# Shaping a nanobody against an MmyB-like ligand-binding domain

A phenylalanine sits among valines and leucines on the strands of this binding site, which also includes several arginines and a histidine-bearing loop. The site belongs to an Actinoplanes protein containing an MmyB-like transcription regulator ligand-binding domain, and the binder is a 114-residue nanobody.

Target sequence: MPFTSFPIPATLDRPEQEGVSTMERDRVGPLLVRLVERLSDHPAIVFSRSGEVLLRTRSAAVLLAEHRLTEVGVTPGSGLRRYQHTLLGELELHRHVLVDPDEHQVLLFFTTVPGSASDEKLRRLM

Starting nanobody: DVQLQESGGGLVQAGGSLRLSCAASGSISSFLMMGWWRQAPGKEREFVARILDGGSTYLADSVKGRFTISIDSAENTLALQMNRLKPEDTAVYYCFALLSDLYWGQGTQVTVSS

Here is the predicted structure of the unmutated complex.
């Protein structure tokens, strides 16, 4: 799972890492850092242009830990993606991707339909 | 579980071209990001290029203008077209895919002779 670190395959001389995003906060551009601050109650991650995790919210760290979230489908026309989560079961989430035009950093964040079963399940991570 | 397999590496003379492919076992349309890293013997690994599920691309300065990254949805593959190759492009090239988890291929060797 990339939210803990951007791992290099085990055949390379780099060990797997976890939880590095908070140490990389100073590398996040000013636009995305302000957006993530407004998304503190949501699962959100900022990746560098090369896919390194630079910043993530606590809920993103928990939601995406250790292969727990697997996409299993898309609901056409709704913007909802269907996931299987090892702890929460089925989730329907909007997946949002924003690219910073200057740093080429990528903000990924998830939202739910308010009041849905997925909304209630996601709150259990908070 | 997604599996990735690179192909298309080989030996080529400087100035030549190669096209790398990365086949995925899962639907490529479900990934947030796919891309390529490379590592030469005794050197740090180096980012090469990435493409997002919306089609946005970004390439490292060292390859910009020479390499092109693309997705072939019909073949469910990621491609890296490498033109005007230089000896310093010699490396093992790894594809990666990001979904809710990060997946890597085993790598394909590219050797550029002067």
């Amino acid at each position: 799972m990339p939210f803990t670190s951007f791992p290099i395959p085990a055949t390379l001389d780099r060990p797997e890492q976890e939880g590095v995003s908070t140490m990389e906060r100073d590398r996040v551009g000013p636009l995305l850092v302000r957006l993530v601050e407004r998304l503190s109650d949501h699962p959100a991650i900022v990746f560098s242009r090369s896919g390194e995790v630079l910043l993530r919210t606590r809920s993103a760290a928990v939601l995406l830990a250790e292969h727990r979230l697997t996409e299993v489908g898309v609901t056409p026309g709704s913007g909802l993606r269907r996931y299987q989560h090892t702890l929460l079961g089925e989730l329907e989430l909007h997946r949002h991707v924003l690219v910073d035009p200057d740093e080429h950093q990528v903000l990924l964040f998830f939202t739910t339909v308010p009041g849905s079963a997925s909304d209630e399940k996601l709150r259990r991570l908070m | 579980d997604v599996q990735l397999q690179e192909s298309g590496g080989g030996l080529v003379q400087a100035g030549g071209s190669l096209r790398l492919s990365c086949a995925a076992s899962g639907s490529i349309s479900s990934f947030l990001m796919m891309g390529w890293w490379r590592q030469a013997p005794g050197k740090e690994r180096e980012f090469v290029a990435r493409i997002l599920d919306g089609g946005s691309t970004y390439l490292a300065d060292s390859v910009k203008g020479r390499f092109t990254i693309s997705i072939d949805s019909a073949e469910n593959t990621l491609a890296l077209q490498m033109n005007r190759l230089k000896p310093e492009d010699t490396a093992v090239y790894y594809c990666f895919a990001l979904l809710s988890d990060l997946y890597w291929g085993q790598g394909t060797q590219v050797t550029v002779s002067s």

All structures and mutation effects here come from computational prediction, not measurement. Each variant is built on and compared with the reference, the best design so far. Numbering runs sequentially along each chain rather than following an antibody scheme, and every mutation is in the binder.

## 1. What does L32→E do in CDR1?

L32→E brings a large predicted loss, so the starting design remains the reference. The leucine rests against target F47, V97 and L108, all hydrophobic strand residues. With glutamate, no reliable bound arrangement emerges, so there are no new contacts to read. The likely problem is the cost of taking a charge out of water and placing it against nonpolar side chains.

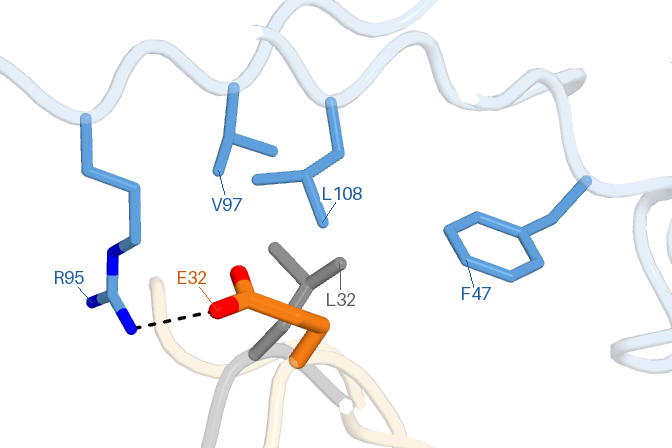
L32→E is shown with target F47, R95, V97 and L108, with the old side chain gray, the new one orange and target residues blue. Here and below, any dashes link polar atoms that lie close in one sampled model; only those that persist from model to model count as bonds in the text.

## 2. How does L32→F fare?

Predicted binding is improved, and L32→F enters the reference. Phenylalanine keeps the contacts with target F47, V97 and L108 and also reaches R95. Nearby, the backbone of binder S29 gains hydrogen bonds to target R81 and R95, while binder S30 settles against target E71. The larger ring probably fills the hydrophobic patch better and helps seat CDR1.

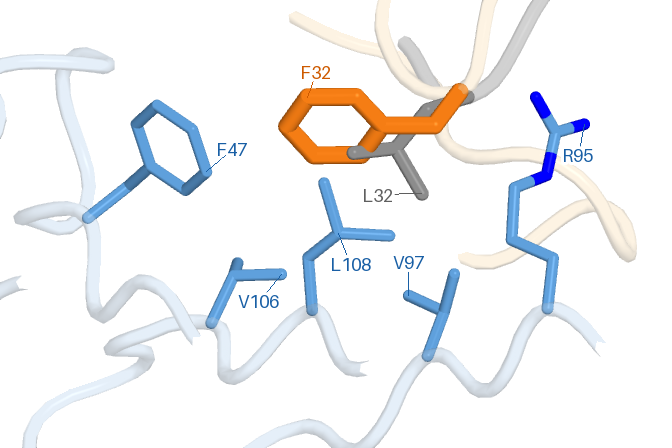
L32→F is shown with target F47, R95, V97, V106 and L108.

## 3. What follows from L102→Q in CDR3?

Predicted affinity rises with L102→Q, which joins F32 in the reference. Leucine lies against target F6, whereas glutamine meets target L12. Binder R50 gains a hydrogen bond to the backbone of target R49, although binder F32 loses target R95 and binder W37 loses target F6. The benefit may come from this wider rearrangement more than from the glutamine's own contact.

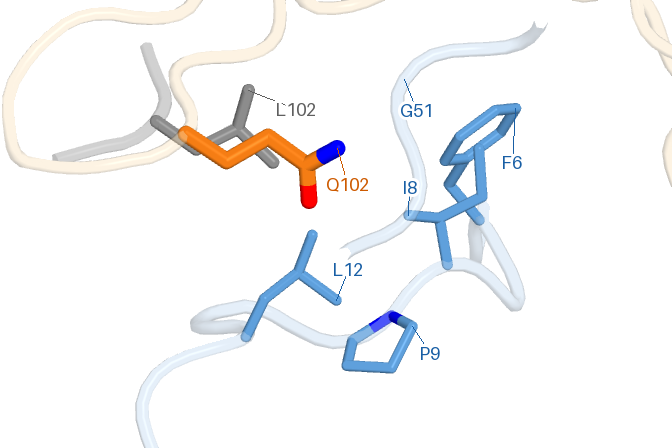
L102→Q appears with target F6, I8, P9, L12 and G51.

## 4. What happens with D53→V in CDR2?

D53→V is predicted to weaken binding and is not kept. Aspartate forms salt bridges with target R81 and R95, while valine only leans against R95. The nanobody shifts, gaining contacts with target H67 and F110 but losing, among others, the hydrogen bond from the binder S30 backbone to target R95. A nonpolar side chain seems a poor partner for these arginines.

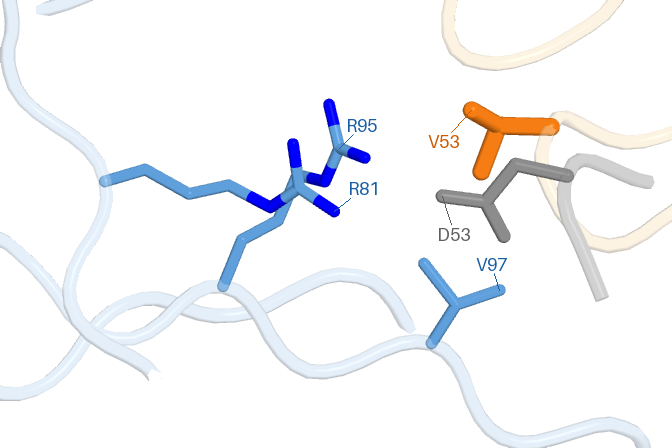
D53→V is drawn with target R81, R95 and V97.

## 5. How does Y58→T affect binding?

Predicted binding is sharply reduced by Y58→T, so tyrosine stays. This CDR2 residue hydrogen-bonds to target R49 and lies against both R49 and H104. Threonine makes no lasting target contact, and the nanobody moves, separating binder M33 from target G51 and binder R45 from target P7. Threonine also has a hydroxyl, but apparently lacks the necessary reach and flat surface.

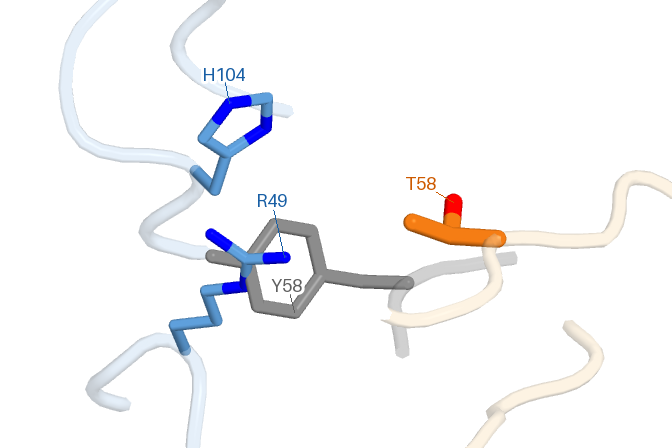
Y58→T is shown with target R49 and H104.

## 6. What does L98→S do in CDR3?

L98→S leaves predicted binding essentially unchanged, and the reference stands. Leucine fits against target F47 and G51, which serine only grazes. As the nanobody shifts, its F32 picks up target V106 and its M33 picks up target F47, while some polar links go, including the salt bridge from binder D53 to target R81. The new packing may offset these losses.

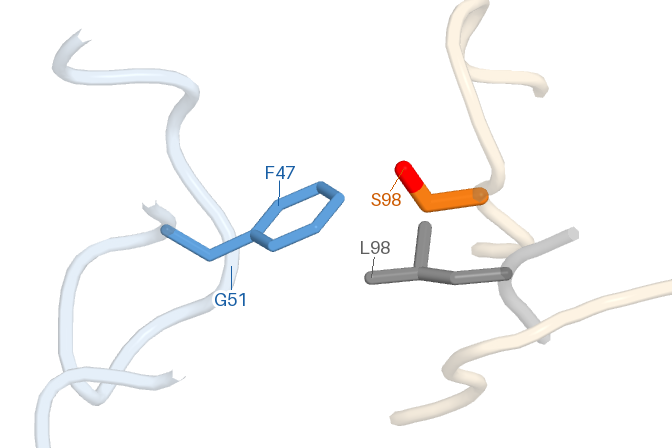
L98→S appears with target F47 and G51.

## 7. What comes of Y58→G?

Predicted affinity falls steeply with Y58→G, and it is discarded. Glycine has no side chain to replace the tyrosine's contacts with target R49 and H104, and the complex can no longer be modelled with confidence. Together with the threonine variant, this suggests that binder Y58 is an anchor.

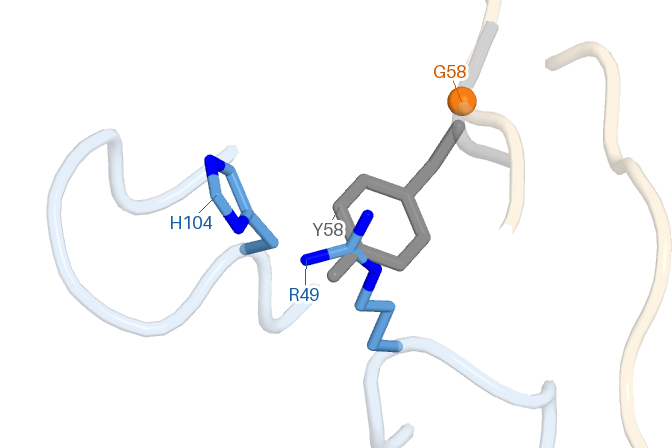
Y58→G is drawn with target R49 and H104.

## 8. How does S100→F fare in CDR3?

S100→F is predicted to bind about as well as the reference and is not adopted. Serine touches target L64, and phenylalanine extends that to L69, Y83 and F110. Binder R45 also meets target F6. The contacts do not explain why this broader packing brings no gain.

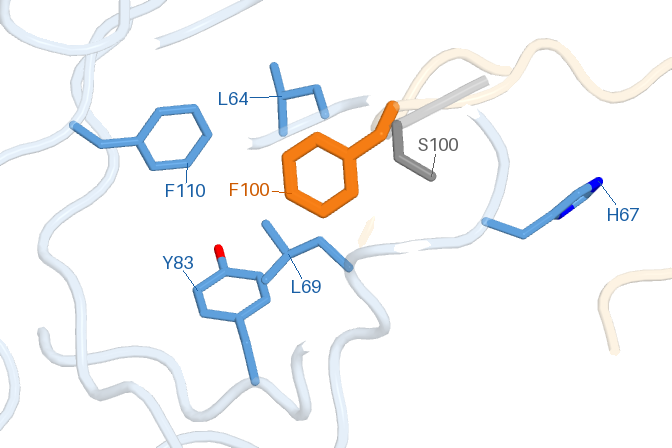
S100→F is shown with target L64, H67, L69, Y83 and F110.

## 9. What is the effect of D53→L?

The D53→L variant is predicted to bind worse, so aspartate remains. The salt bridges to target R81 and R95 give way to glancing contact, and new packing of binder W37 and R45 against target F6 does not make up the difference. As with valine, a hydrophobic group beside charged residues is the probable liability.

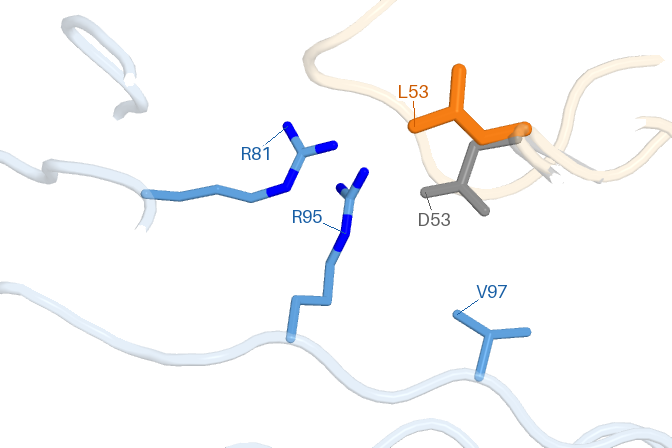
D53→L appears with target R81, R95 and V97.

## 10. What happens with S100→V?

Predicted affinity holds roughly steady with S100→V, and the reference keeps serine. Valine touches target L64 just as serine does, while binder F32 gains target V106 and binder W37 gains target F6. Added hydrophobic bulk here again appears tolerated but unrewarded.

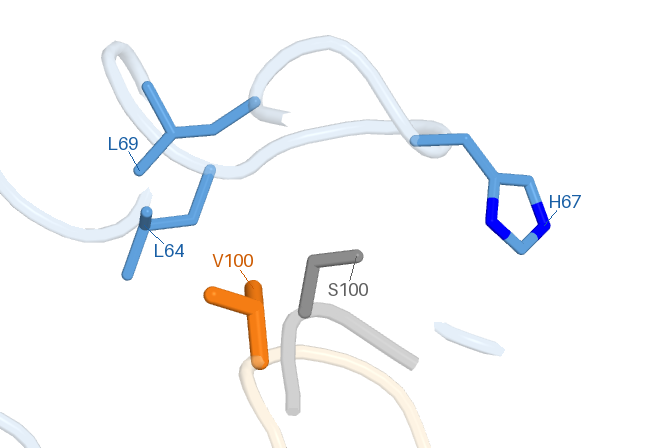
S100→V is drawn with target L64, H67 and L69.

## 11. What does S30→L do in CDR1?

S30→L gives a predicted loss and is set aside. Both residues sit against target E71 and hydrogen-bond to target R95 through the backbone, and the variant even adds contacts with target F6 and I8 elsewhere. The contacts therefore leave the loss unexplained, though leucine may suit the neighbouring glutamate less well than a small polar residue does.

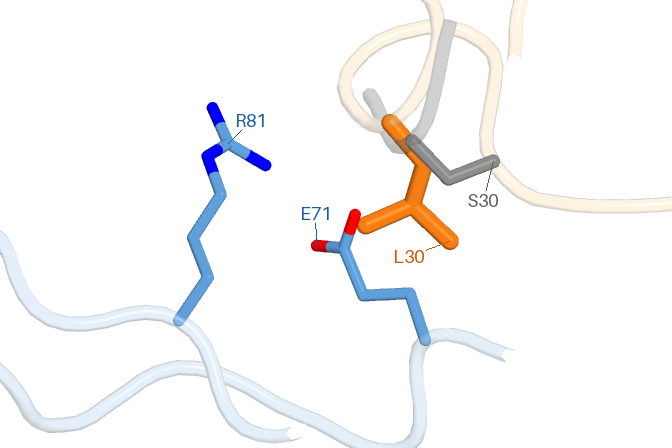
S30→L is shown with target E71 and R81.

## 12. How does D53→S affect binding?

Predicted binding is about the same with D53→S, which is not carried forward. Serine gives up the salt bridges and only brushes target R95 and V97. Elsewhere, binder Q102 gains packing and a hydrogen bond with target I8, which may compensate. Since serine is tolerated, the valine and leucine losses probably reflect their nonpolar bulk as well as any cost of removing the charge.

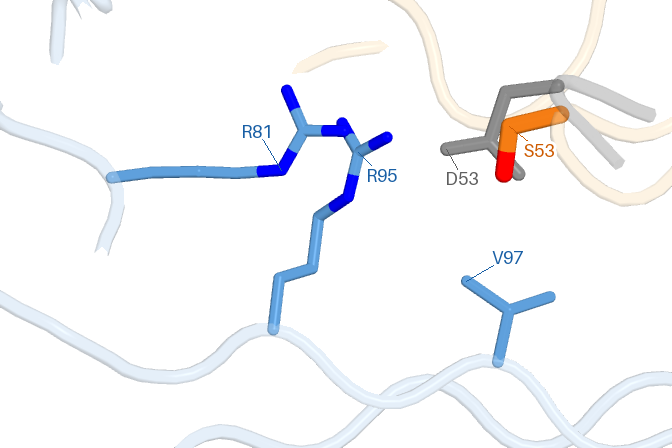
D53→S appears with target R81, R95 and V97.

## 13. What follows from S100→D?

S100→D is predicted to weaken binding, leaving the reference as it is. Serine's contact with target L64 is replaced by packing against target H67 and hydrogen bonds to that histidine's side chain and backbone. Those bonds may not repay the cost of partly burying a charge near leucines, which would fit the tolerance for uncharged phenylalanine and valine.

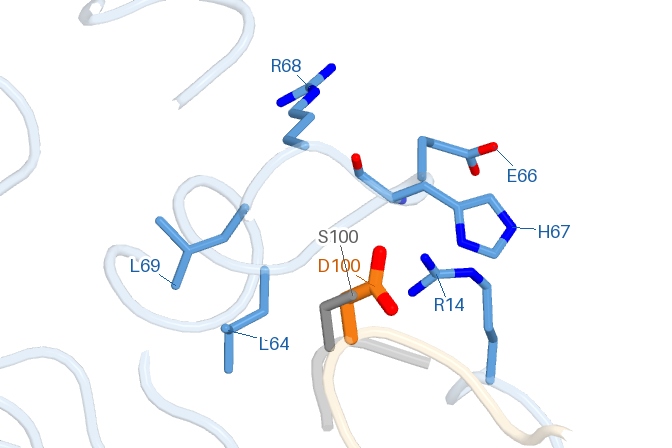
S100→D is drawn with target R14, L64, E66, H67, R68 and L69.

## 14. What comes of F32→D?

F32→D is predicted to bind far worse, and phenylalanine is retained. In the reference, the ring lies against target F47 and L108, whereas the aspartate variant has no dependable placement on the target. This echoes glutamate at the same position and suggests that the patch disfavors acidic side chains.

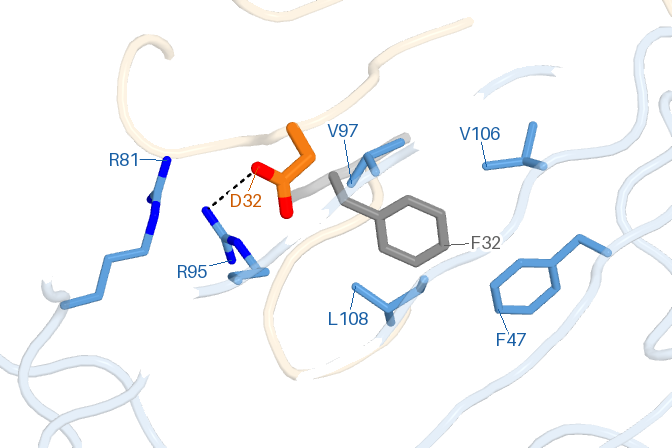
F32→D is shown with target F47, R81, R95, V97, V106 and L108.

## 15. How does D101→G fare in CDR3?

D101→G produces a large predicted gain and joins F32 and Q102 in the reference. Aspartate rests against target H67, while glycine forms a backbone-to-backbone hydrogen bond with target L64. Next door, binder S100 gains hydrogen bonds to the backbones of target L64 and A65, and further away binder F32 reaches target V106. Glycine's small size and flexibility probably let CDR3 lie closer to the target's main chain.

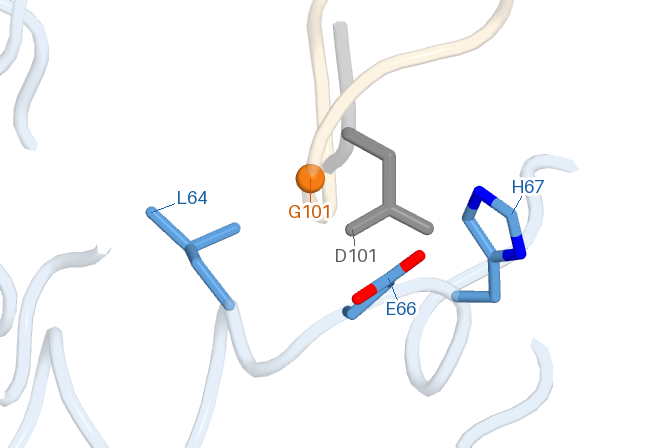
D101→G appears with target L64, E66 and H67.

## 16. What is the effect of L98→V?

L98→V makes no clear difference to predicted affinity, so leucine stays. Valine keeps the contact with target F47 but not G51. Binder M33 now also meets target F47, and binder F32 trades target V106 for V97. As with serine, neighbours seem able to accommodate a shorter side chain.

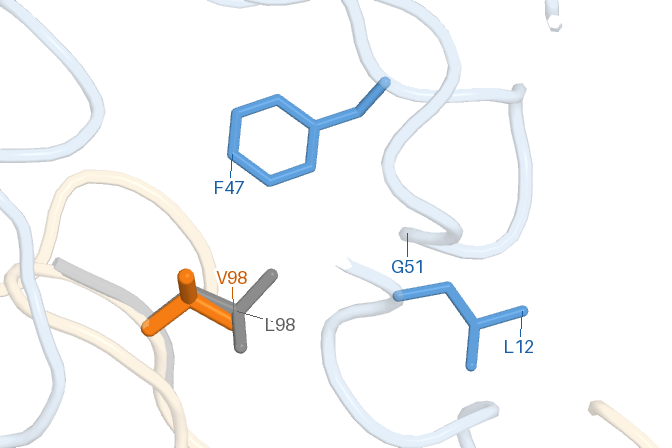
L98→V is drawn with target L12, F47 and G51.

## 17. What does S56→N do in CDR2?

With S56→N, predicted binding is effectively unchanged, and the mutation is not kept. Asparagine sits against target V99, which serine scarcely reaches, while binder R45 loses target P9. A polar amide presumably gains little from touching a valine.

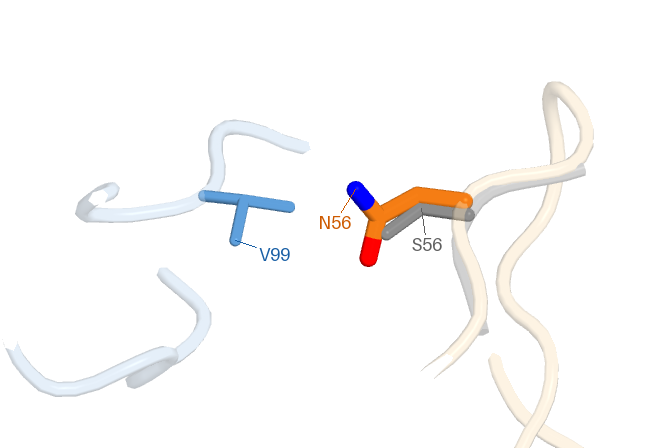
S56→N is shown with target V99.

## The resulting design

The best design carries L32→F + D101→G + L102→Q. Its interface is confidently modelled, and it is predicted to bind far better than the starting nanobody.

Final nanobody: DVQLQESGGGLVQAGGSLRLSCAASGSISSFFMMGWWRQAPGKEREFVARILDGGSTYLADSVKGRFTISIDSAENTLALQMNRLKPEDTAVYYCFALLSGQYWGQGTQVTVSS

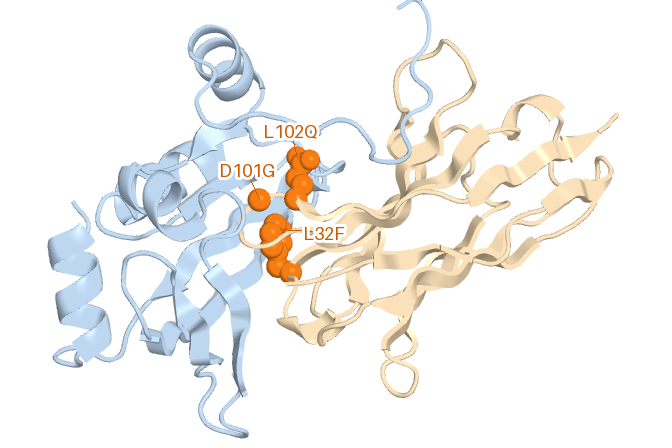
The whole final complex shows the target in pale blue and the binder in pale orange, with side chains that differ from the start as orange spheres.

## What this target wants from a binder

The predictions favor two aromatic anchors. Binder position 32 needs a hydrophobic side chain against target F47 and L108, with phenylalanine preferred to leucine and acidic residues strongly disfavored. Binder position 58 is best left as tyrosine against target R49 and H104, since both smaller replacements bring large predicted losses.

In CDR3, the predictions favor glycine at 101, which appears to let it and binder S100 hydrogen-bond along the target backbone around L64 and A65. They also favor glutamine over leucine at 102. Facing target R81 and R95, binder position 53 accepts aspartate or serine.

The other choices to avoid in the binder are valine or leucine at 53, leucine at 30 and aspartate at 100. Positions 56 and 98 tolerate the replacements tried, as does 100 for uncharged ones, though that position is tested only before glycine enters at 101. Extra contacts alone are no guarantee of a predicted gain.